# Side-chain substitutions in a minibinder against isocitrate dehydrogenase

A cysteine sits on a surface helix of the target, the alpha subunit of mitochondrial NAD-dependent isocitrate dehydrogenase. The helices and loops around it form the site for a 69-residue, three-helix minibinder. Every structure and binding outcome described here is computed rather than measured.

Target sequence: MAGPAWISKVSRLLGAFHNQKQVTRGFAGGVKTVTLIPGDGIGPEISAAVMKIFDAAKAPIQWEERNVTAIQGPGGKWMIPPEAKESMDKNKMGLKGPLKTPIAAGHPSMNLLLRKTFDLYANVRPCVSIEGYKTPYTDVNIVTIRENTEGEYSGIEHVIVDGVVQSIKLITEGASKRIAEFAFEYARNNHRSNVTAVHKANIMRMSDGLFLQKCREVAENCKDIKFNEMYLDTVCLNMVQDPSQFDVLVMPNLYGDILSDLCAGLIGGLGVTPSGNIGANGVAIFESVHGTAPDIAGKDMANPTALLLSAVMMLRHMGLFDHAAKIETACFATIKDGKSLTKDLGGNAKCSDFTEEICRRVKDLD

Starting binder: MSDREEIVRLLKKIMREFPGDFIEMLDDMKDVVLEFKGGSPEELFRKLSKLLKRHLKKFERERRERERR

Backbone model:
């Protein structure tokens, strides 16, 4: 008899929506600590820009800076420093700039290490066309939600014989249910109207079929949000024809890896694309997903937009909607005006100039 | 807009005739879109059209080679 426990879980989720305003009122007297991981290359510069803008907005955030450069623990296992893990476990919220993976033999990618450490099962990218920023597509407003723990990137590989390697795609009902529940909750909390499950169940009948089955089951309990299913190749075709038709996309790991970057490209690239990673136990890490840009590091040339918009996602995740809206409005207005843009955005302004203009607009919105 | 219409035509043909090769093609399309730095929408669509034409020729050649057996 699994029905009573399942119904109780759904009831708590529905109650969370009603209680958001009460929880926000409970934060009125407190400053929240966020773990800041500036990262490498341009990371310190764009982090400083975000901190300055948050200060101008009077956001109730204090920063606890940590380094996540991997260390070797017992048995030679690569891990993040204990101080960084303790900071994230305590604070629950992180903001991360770009990270360089060291070239040490056997060193895992830093992004993979963070994902495993905190069970960052959902990657969320809101891809929104920005007025005043010239791109081939307009009217894009897509959120990609990628299952980030399994699928084609399960990490299960075998050498069968010399020259033949087997790779295992892994789809589980637990991970599929968890990402689908997140997608519908995200859609509700962010006033989205439609969730599209992206799949290839016509070919991957059992694996993508299980993913799709769980999406359907979750959709039955979320009738306030429209639900549809679309083949991966049809998604690609329809994005070329008219990307404005898409709202929220939920998909397995590999499809999300490809489509999230494709959607970022439609709006002008990774430099204007925010990203958030949702983990177990209330942990969330918001990040810029662009590279470290070592050739411009320290030259006051970086574009902080992606990290700033990721920090806006963080504020919304924390229920700080007024601060999120103020900062986002100022950012988009600065880009629309076109007078203080960094080179990456098509202008000649310094990172500091772009940042100061956003700060000015934030203060004017008070 | 002939390049945009050409992309749609090429995608439909590849999807219909070479469904097993679509992921590699999609990943390459994603890279072209991400690496595109400024310029007109027409330039991007031309690059995508050229990419898709190259893939279609490769897939057709590989199919002909298999059929020779």
């Amino acid at each position: 008899m699994a029905g009573p426990a399942w119904i109780s879980k759904v009831s708590r989720l529905l109650g969370a929506f009603h209680n958001q305003k009460q929880v926000t009122r409970g934060f009125a007297g407190g400053v929240k600590t966020v773990t800041l991981i500036p990262g490498d290359g341009i990371g310190p510069e764009i982090s400083a820009a975000v901190m300055k803008i948050f200060d101008a907005a009077k956001a109730p955030i204090q920063w606890e800076e940590r380094n996540v450069t991997a260390i070797q623990g017992p048995g030679g296992k690569w891990m993040i420093p204990p101080e960084a893990k303790e900071s994230m476990d305590k604070n629950k919220m992180g903001l991360k700039g770009p990270l360089k993976t060291p070239i040490a033999a056997g060193h895992p990618s830093m992004n993979l290490l963070l994902r495993k450490t905190f069970d960052l099962y959902a990657n969320v990218r809101p891809c929104v066309s920005i007025e005043g920023y010239k791109t081939p597509y307009t009217d894009v407003n897509i959120v990609t939600i990628r299952e980030n723990t399994e699928g084609e990137y399960s990490g299960i590989e075998h050498v069968i014989v010399d020259g033949v390697v087997q790779s295992i795609k892994l789809i589980t009902e637990g991970a599929s249910k968890r990402i689908a529940e997140f997608a519908f909750e995200y859609a509700r909390n962010n006033h989205r109207s439609n969730v599209t499950a992206v799949h290839k169940a016509n070919i991957m009948r059992m694996s993508d079929g299980l993913f799709l089955q769980k999406c359907r089951e979750v959709a039955e309990n979320c009738k306030d949000i429209k639900f549809n299913e679309m083949y991966l190749d049809t998604v690609c075709l329809n994005m070329v024809q008219d990307p404005s038709q898409f709202d929220v996309l939920v998909m397995p790991n590999l499809y999300g890896d490809i489509l999230s970057d494709l959607c970022a490209g439609l709006i002008g690239g990774l430099g204007v694309t925010p990203s958030g990673n949702i983990g177990a136990n209330g942990v969330a890490i918001f990040e810029s997903v662009h590279g470290t840009a070592p050739d411009i590091a320290g030259k006051d040339m970086a574009n902080p937009t992606a990290l700033l918009l990721s920090a806006v996602m963080m504020l919304r995740h924390m229920g700080l909607f007024d601060h999120a809206a103020k900062i986002e409005t100022a950012c988009f207005a600065t880009i629309k005006d076109g007078k203080s843009l960094t080179k990456d955005l098509g202008g000649n302004a310094k990172c500091s100039d772009f940042t100061e203009e956003i700060c000015r607009r934030v203060k004017d919105l008070d | 807009m002939s390049d945009r219409e050409e992309i749609v035509r090429l995608l439909k043909k590849i999807m219909r005739e070479f469904p097993g090769d679509f992921i590699e093609m999609l990943d390459d399309m994603k890279d072209v879109v991400l690496e595109f730095k400024g310029g007109s929408p027409e330039e991007l669509f031309r690059k995508l059209s050229k990419l898709l034409k190259r893939h279609l020729k490769k897939f057709e050649r590989e199919r002909r080679e298999r059929e020779r057996r």

Each mutant is made from the best design so far, called the reference, and compared with it. All mutations are in the binder.

## V33T

The V33T mutation sharply lowers predicted affinity. Val33, in binder helix 2, rests against the target's Leu262 and Gly265, whereas the mutant cannot be placed reliably. Threonine has nearly the shape of valine but replaces a methyl group with a hydroxyl, so the likely cost is burying a polar group against a nonpolar surface. The starting design remains the reference.

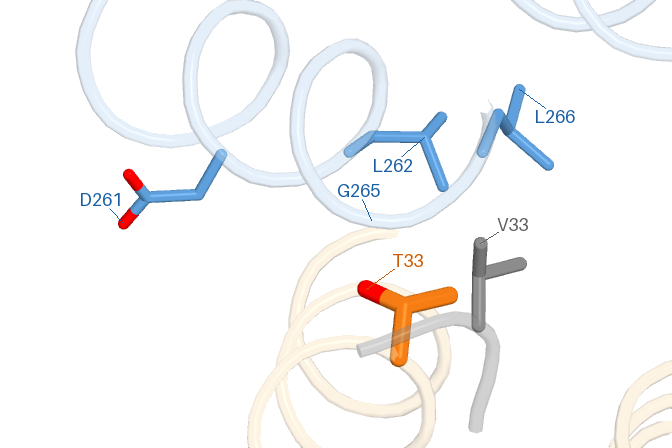
V33T is shown with the old side chain in gray, the new one in orange, and target residues Asp261, Leu262, Gly265 and Leu266 in blue. In every panel, a dashed line is a polar contact in that particular model; the text counts only contacts that most of the models share.

## L34E

Benchmarked against the reference, the L34E mutant ranks lower for predicted binding. Leu34, also in helix 2, lies against the target's Asp261 and Leu270. No dependable pose emerges with glutamate, whose negative charge would plausibly repel the aspartate and suit the leucine poorly. Leu34 stays.

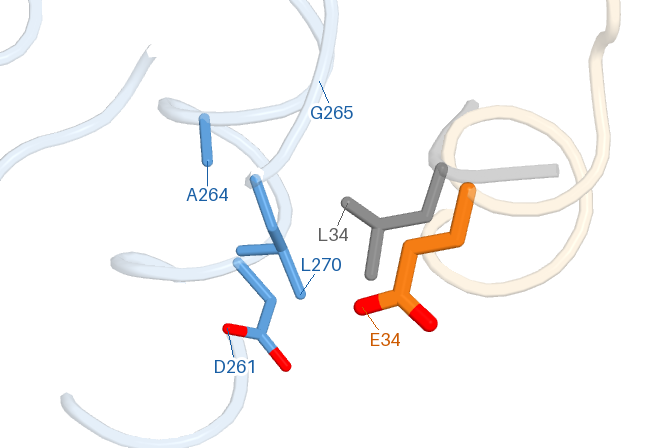
L34E is laid onto the earlier design's pose beside target residues Asp261, Ala264, Gly265 and Leu270.

## M15L

The M15L mutant is expected to bind less avidly than the reference. Met15 in helix 1 touches the target's Asp233, while the mutant's placement is uncertain. A shorter, branched leucine may fit less well than flexible methionine, but the contacts do not settle the cause. Met15 is retained.

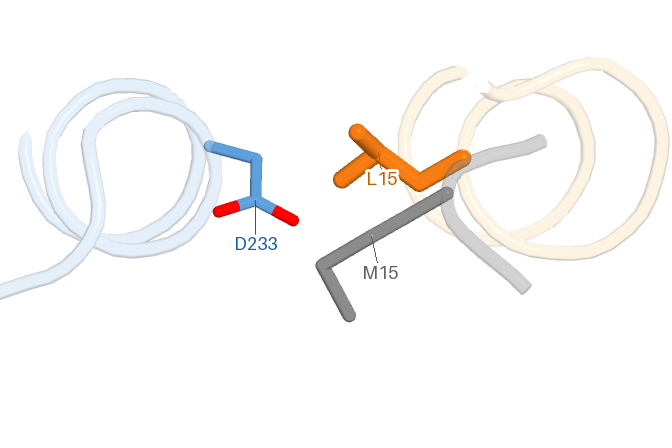
M15L is shown beside target residue Asp233.

## P41R

With P41R included, the binder is predicted to outbind the reference by a wide margin. Pro41 in helix 3 simply leans on Pro136 in a target loop. Arginine instead forms a hydrogen bond to the backbone of Pro136 and packs against the neighboring Tyr137. Its reach and hydrogen-bond donors, which proline lacks, probably suit this loop.

The pose also shifts. The binder's Arg4 gains hydrogen bonds and packing with the target's Gln241, while binder residues Ile7, Val8 and Leu11 lose contact with the target's Val240, Gln241 and Cys236, respectively. Some of the benefit may therefore arise away from the mutation. This mutant becomes the reference.

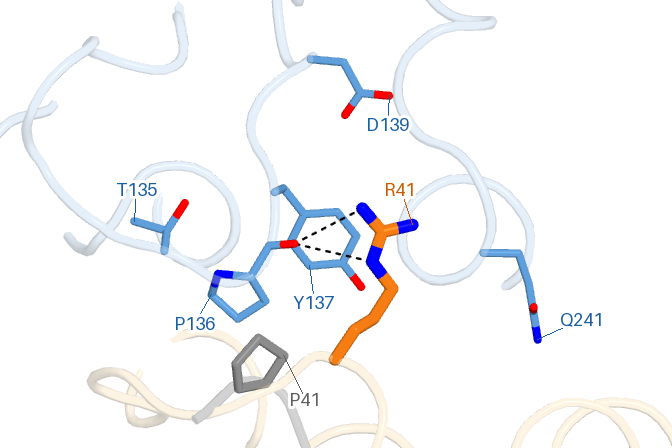
P41R is shown with target residues Thr135, Pro136, Tyr137, Asp139 and Gln241.

## L11M

The L11M mutation raises predicted affinity. Both leucine and methionine at this helix 1 position contact the target's Leu237, so the contacts alone do not explain the gain. The unbranched chain may adapt more easily to the same surface. Met11 is carried forward with Arg41.

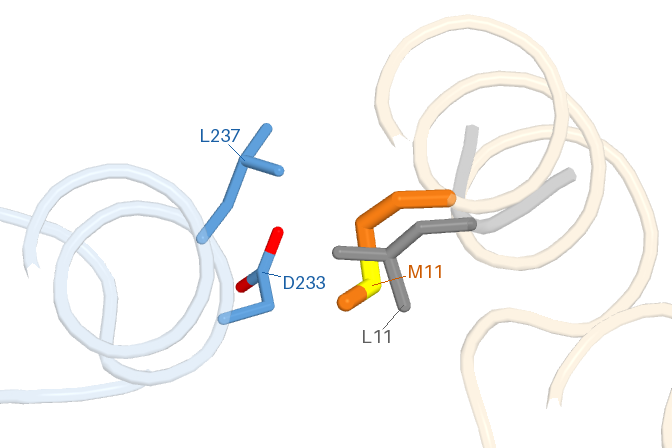
L11M is shown with target residues Asp233 and Leu237.

## L26F

Compared with the reference, L26F ranks lower for computed binding. Leu26 in helix 2 sits against the target's Leu232, Asp233 and Cys236. Phenylalanine keeps these partners and also reaches the target's Ile258. An added contact need not mean a better fit, and the rigid ring may crowd this space. Leucine is kept.

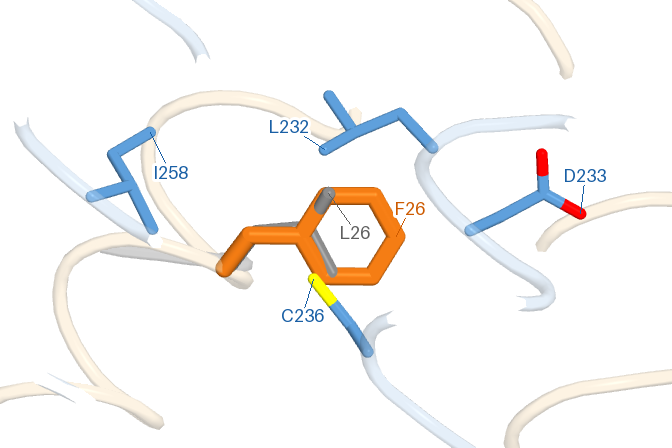
L26F is shown among target residues Leu232, Asp233, Cys236 and Ile258.

## M29V

The M29V mutant is expected to hold the target less tightly than the reference does. Met29 in helix 2 spans the target's Cys236 and Val240, but valine only grazes Val240. It seems too short to cover this nonpolar patch, and its beta-branching is also less favorable in a helix. The reference is unchanged.

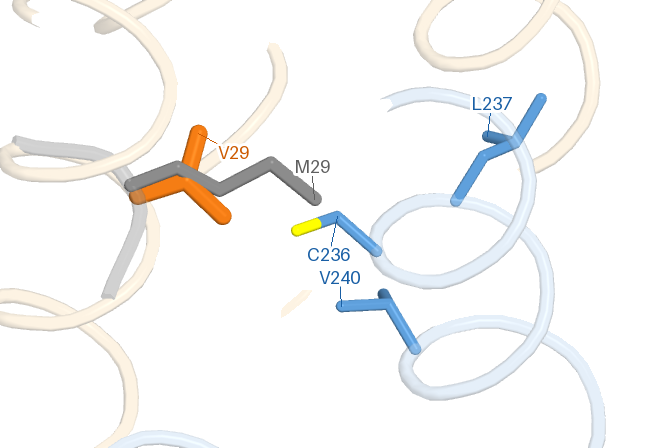
M29V is shown with target residues Cys236, Leu237 and Val240.

## L26S

Carrying L26S, the binder is predicted to fall far short of the reference. Leu26 covers the target's Leu232, Asp233 and Cys236, whereas the serine mutant finds no convincing pose. Small, polar serine probably leaves that surface unfilled. Taken with L26F, this suggests a need for a nonpolar side chain of intermediate size, and Leu26 stays.

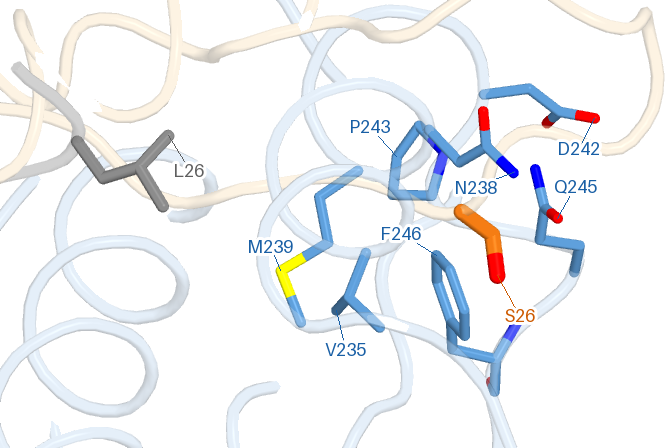
L26S is laid onto the earlier design's pose, with target residues including Val235, Asn238, Met239 and Phe246.

## F45Y

The F45Y mutation leaves predicted affinity about level. Phe45 in helix 3 only brushes the target's Tyr137, Val240 and Gln241. Tyrosine adds a hydrogen bond to the Val240 backbone, but this may merely repay the cost of taking its hydroxyl out of water. The mutation is not carried forward.

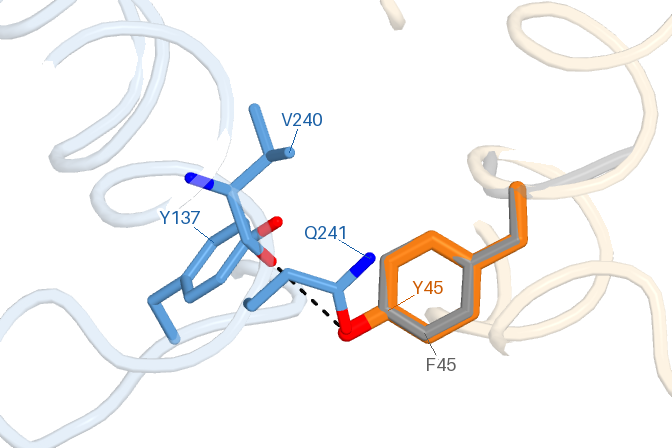
F45Y is shown with target residues Tyr137, Val240 and Gln241.

## R41H

Set against the reference, R41H ranks far lower for modelled binding. Arg41 hydrogen-bonds to the backbone of the target's Pro136 and lies against Tyr137; with histidine, the binder's position is unresolved. Histidine can also donate a hydrogen bond, so arginine's length or more persistent positive charge may be what matters. Arg41 remains.

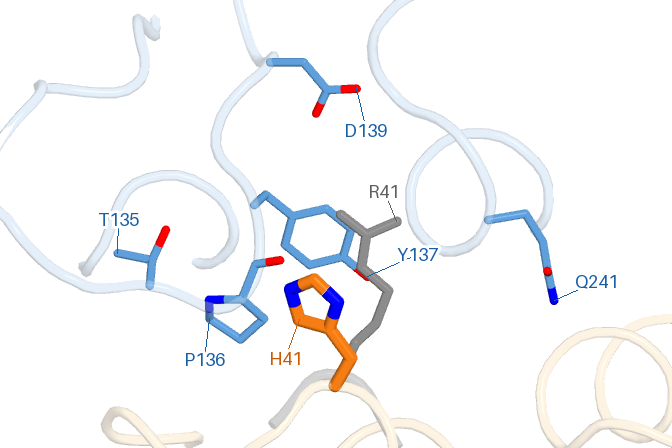
R41H is laid onto the earlier design's pose near target residues Thr135, Pro136, Tyr137, Asp139 and Gln241.

## F22T

The F22T mutant is predicted to bind more avidly than the reference. Phe22 in helix 2 packs against the target's Lys200, whereas threonine hydrogen-bonds to both that lysine and the target's Asp233. A small hydroxyl-bearing residue plausibly suits this charged pair better than an aromatic ring does.

Nearby, the binder's Pro19 gains a hydrogen bond from its backbone to Lys200 and touches the target's Ile203, while the binder's Ile23 settles against Lys200. Thr22 joins Met11 and Arg41 in the reference.

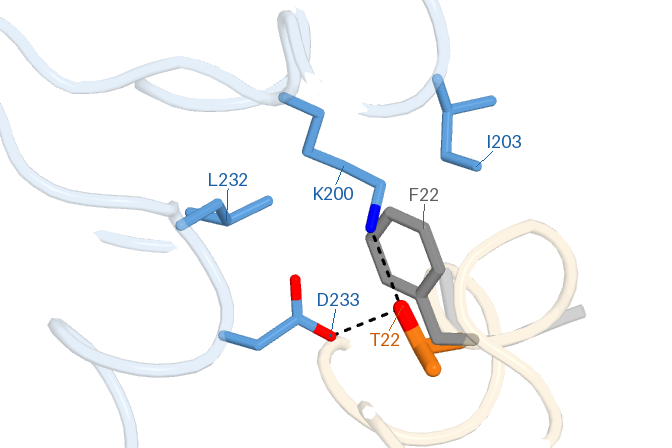
F22T is shown with target residues Lys200, Ile203, Leu232 and Asp233.

## I7F

With I7F in place, the binder is expected to track the reference closely. Ile7 in helix 1 makes only glancing contact with the target's Leu237 and Gln241, while phenylalanine packs against Leu237 and Val240. Binder residues Met11, Lys12 and Met15 gain contacts with the target's Asp233, Leu237 and Thr234, respectively.

However, the binder's Arg4 loses its backbone hydrogen bond to Gln241, and its Leu48 parts from Val240. The gains and losses may cancel, and Ile7 is kept.

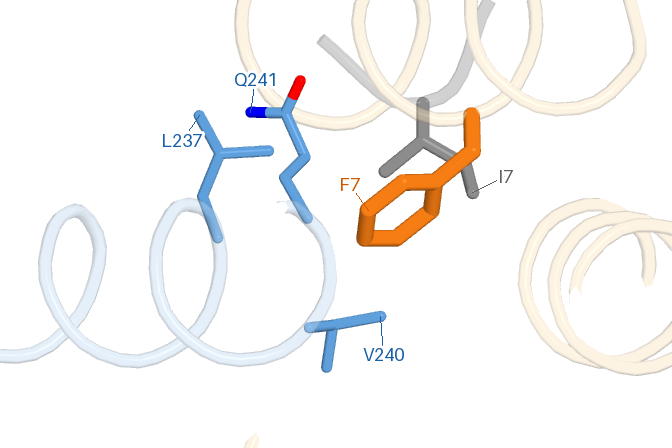
I7F is shown with target residues Leu237, Val240 and Gln241.

## K37S

Predicted affinity is essentially flat after K37S. Lys37, in a binder loop, scarcely reaches the target's Gly268, and serine makes no lasting contact. Although the binder's Met11 picks up a contact with the target's Asp233, position 37 itself appears peripheral. The reference keeps lysine.

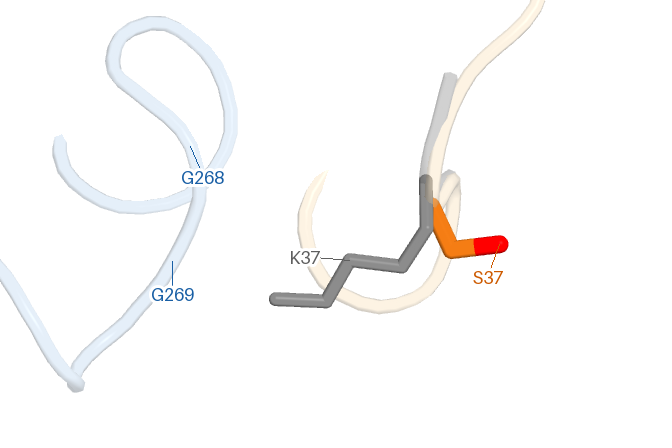
K37S is shown near target residues Gly268 and Gly269.

## L34K

Benchmarked against the reference, L34K ranks much lower for predicted binding. Leu34 fits against the target's Asp261, Ala264, Gly265 and Leu270. Lysine trades that packing for a salt bridge to Asp261, and the pose moves.

Binder residues Ile7 and Lys12 now touch the target's Val240 and Leu237, respectively, and the binder's Arg41 hydrogen-bonds to the backbone of the target's Leu266. Meanwhile, the binder's Arg4 and Pro19 lose hydrogen bonds to the target's Gln241 and Lys200. Since either charge fares worse at position 34, lost nonpolar packing is the simplest shared explanation. Leu34 stays.

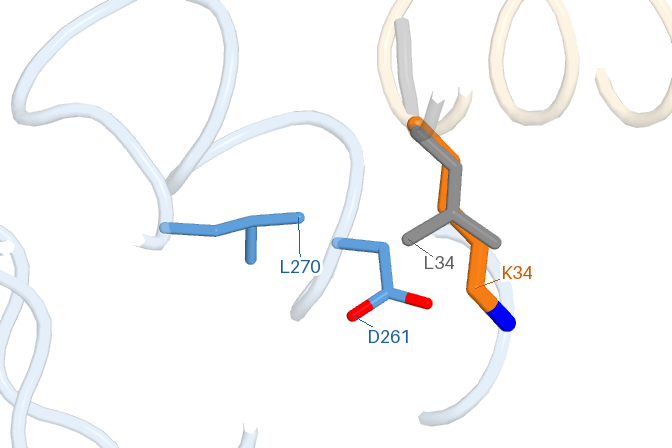
L34K is shown with the old binder laid onto the new pose, beside target residues Asp261 and Leu270.

## T22N

The T22N mutant is expected to bind about as well as the reference. Like threonine, asparagine hydrogen-bonds to the target's Lys200 and Asp233, which suggests that this ability matters more than exact shape. Elsewhere, the binder's Met11 gains contact with Asp233, and its Ile23 loses contact with the target's Leu254. Thr22 is retained.

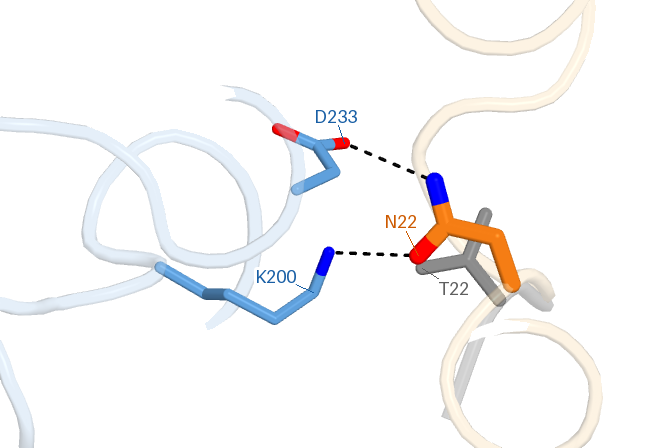
T22N is shown with target residues Lys200 and Asp233.

## L11M, F22T and P41R together

The best design overall carries L11M, F22T and P41R. Its predicted binding is far better than that of the starting design, and its interface is modelled with confidence.

Final binder: MSDREEIVRLMKKIMREFPGDTIEMLDDMKDVVLEFKGGSREELFRKLSKLLKRHLKKFERERRERERR

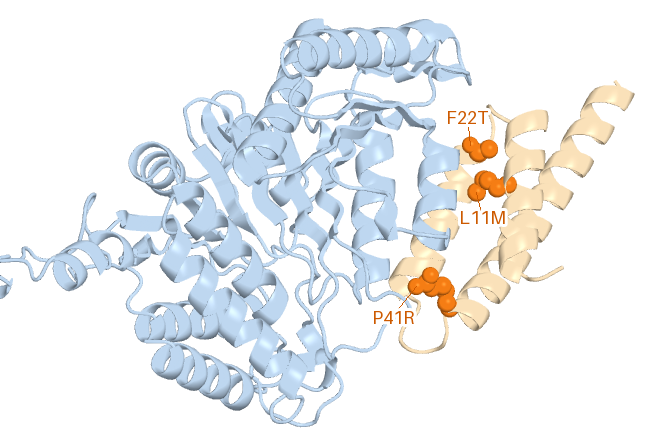
The whole final complex is shown with the target in pale blue, the binder in pale orange, and the side chains changed by L11M, F22T and P41R as orange spheres.

## What the target wants from a binder

The predictions favor a nonpolar face on binder helix 2. Leu26 and Met29 cover the surface around the target's Cys236, while Val33 and Leu34 meet the region around its Leu262, Gly265 and Leu270. On binder helix 1, methionine is preferred to leucine at positions 11 and 15, facing the target's Leu237 and Asp233.

Around this core, the predictions favor well-placed hydrogen bonds. Binder position 41 does best with arginine, which reaches the target's Pro136 backbone and Tyr137. Position 22 suits a small, neutral polar residue, threonine or asparagine, between the target's Lys200 and Asp233. The binder's Arg4 also bonds to the target's Gln241, although no mutant tests its contribution directly.

The changes to avoid, by these predictions, are polar residues at binder positions 26 and 33, either charge at 34, a bulky ring at 26 or 22, and shorter side chains at 29 or 41. The substitutions tried at 7, 37 and 45 make little difference. A new hydrogen bond or salt bridge is no guarantee of better predicted binding, especially when it displaces nonpolar packing.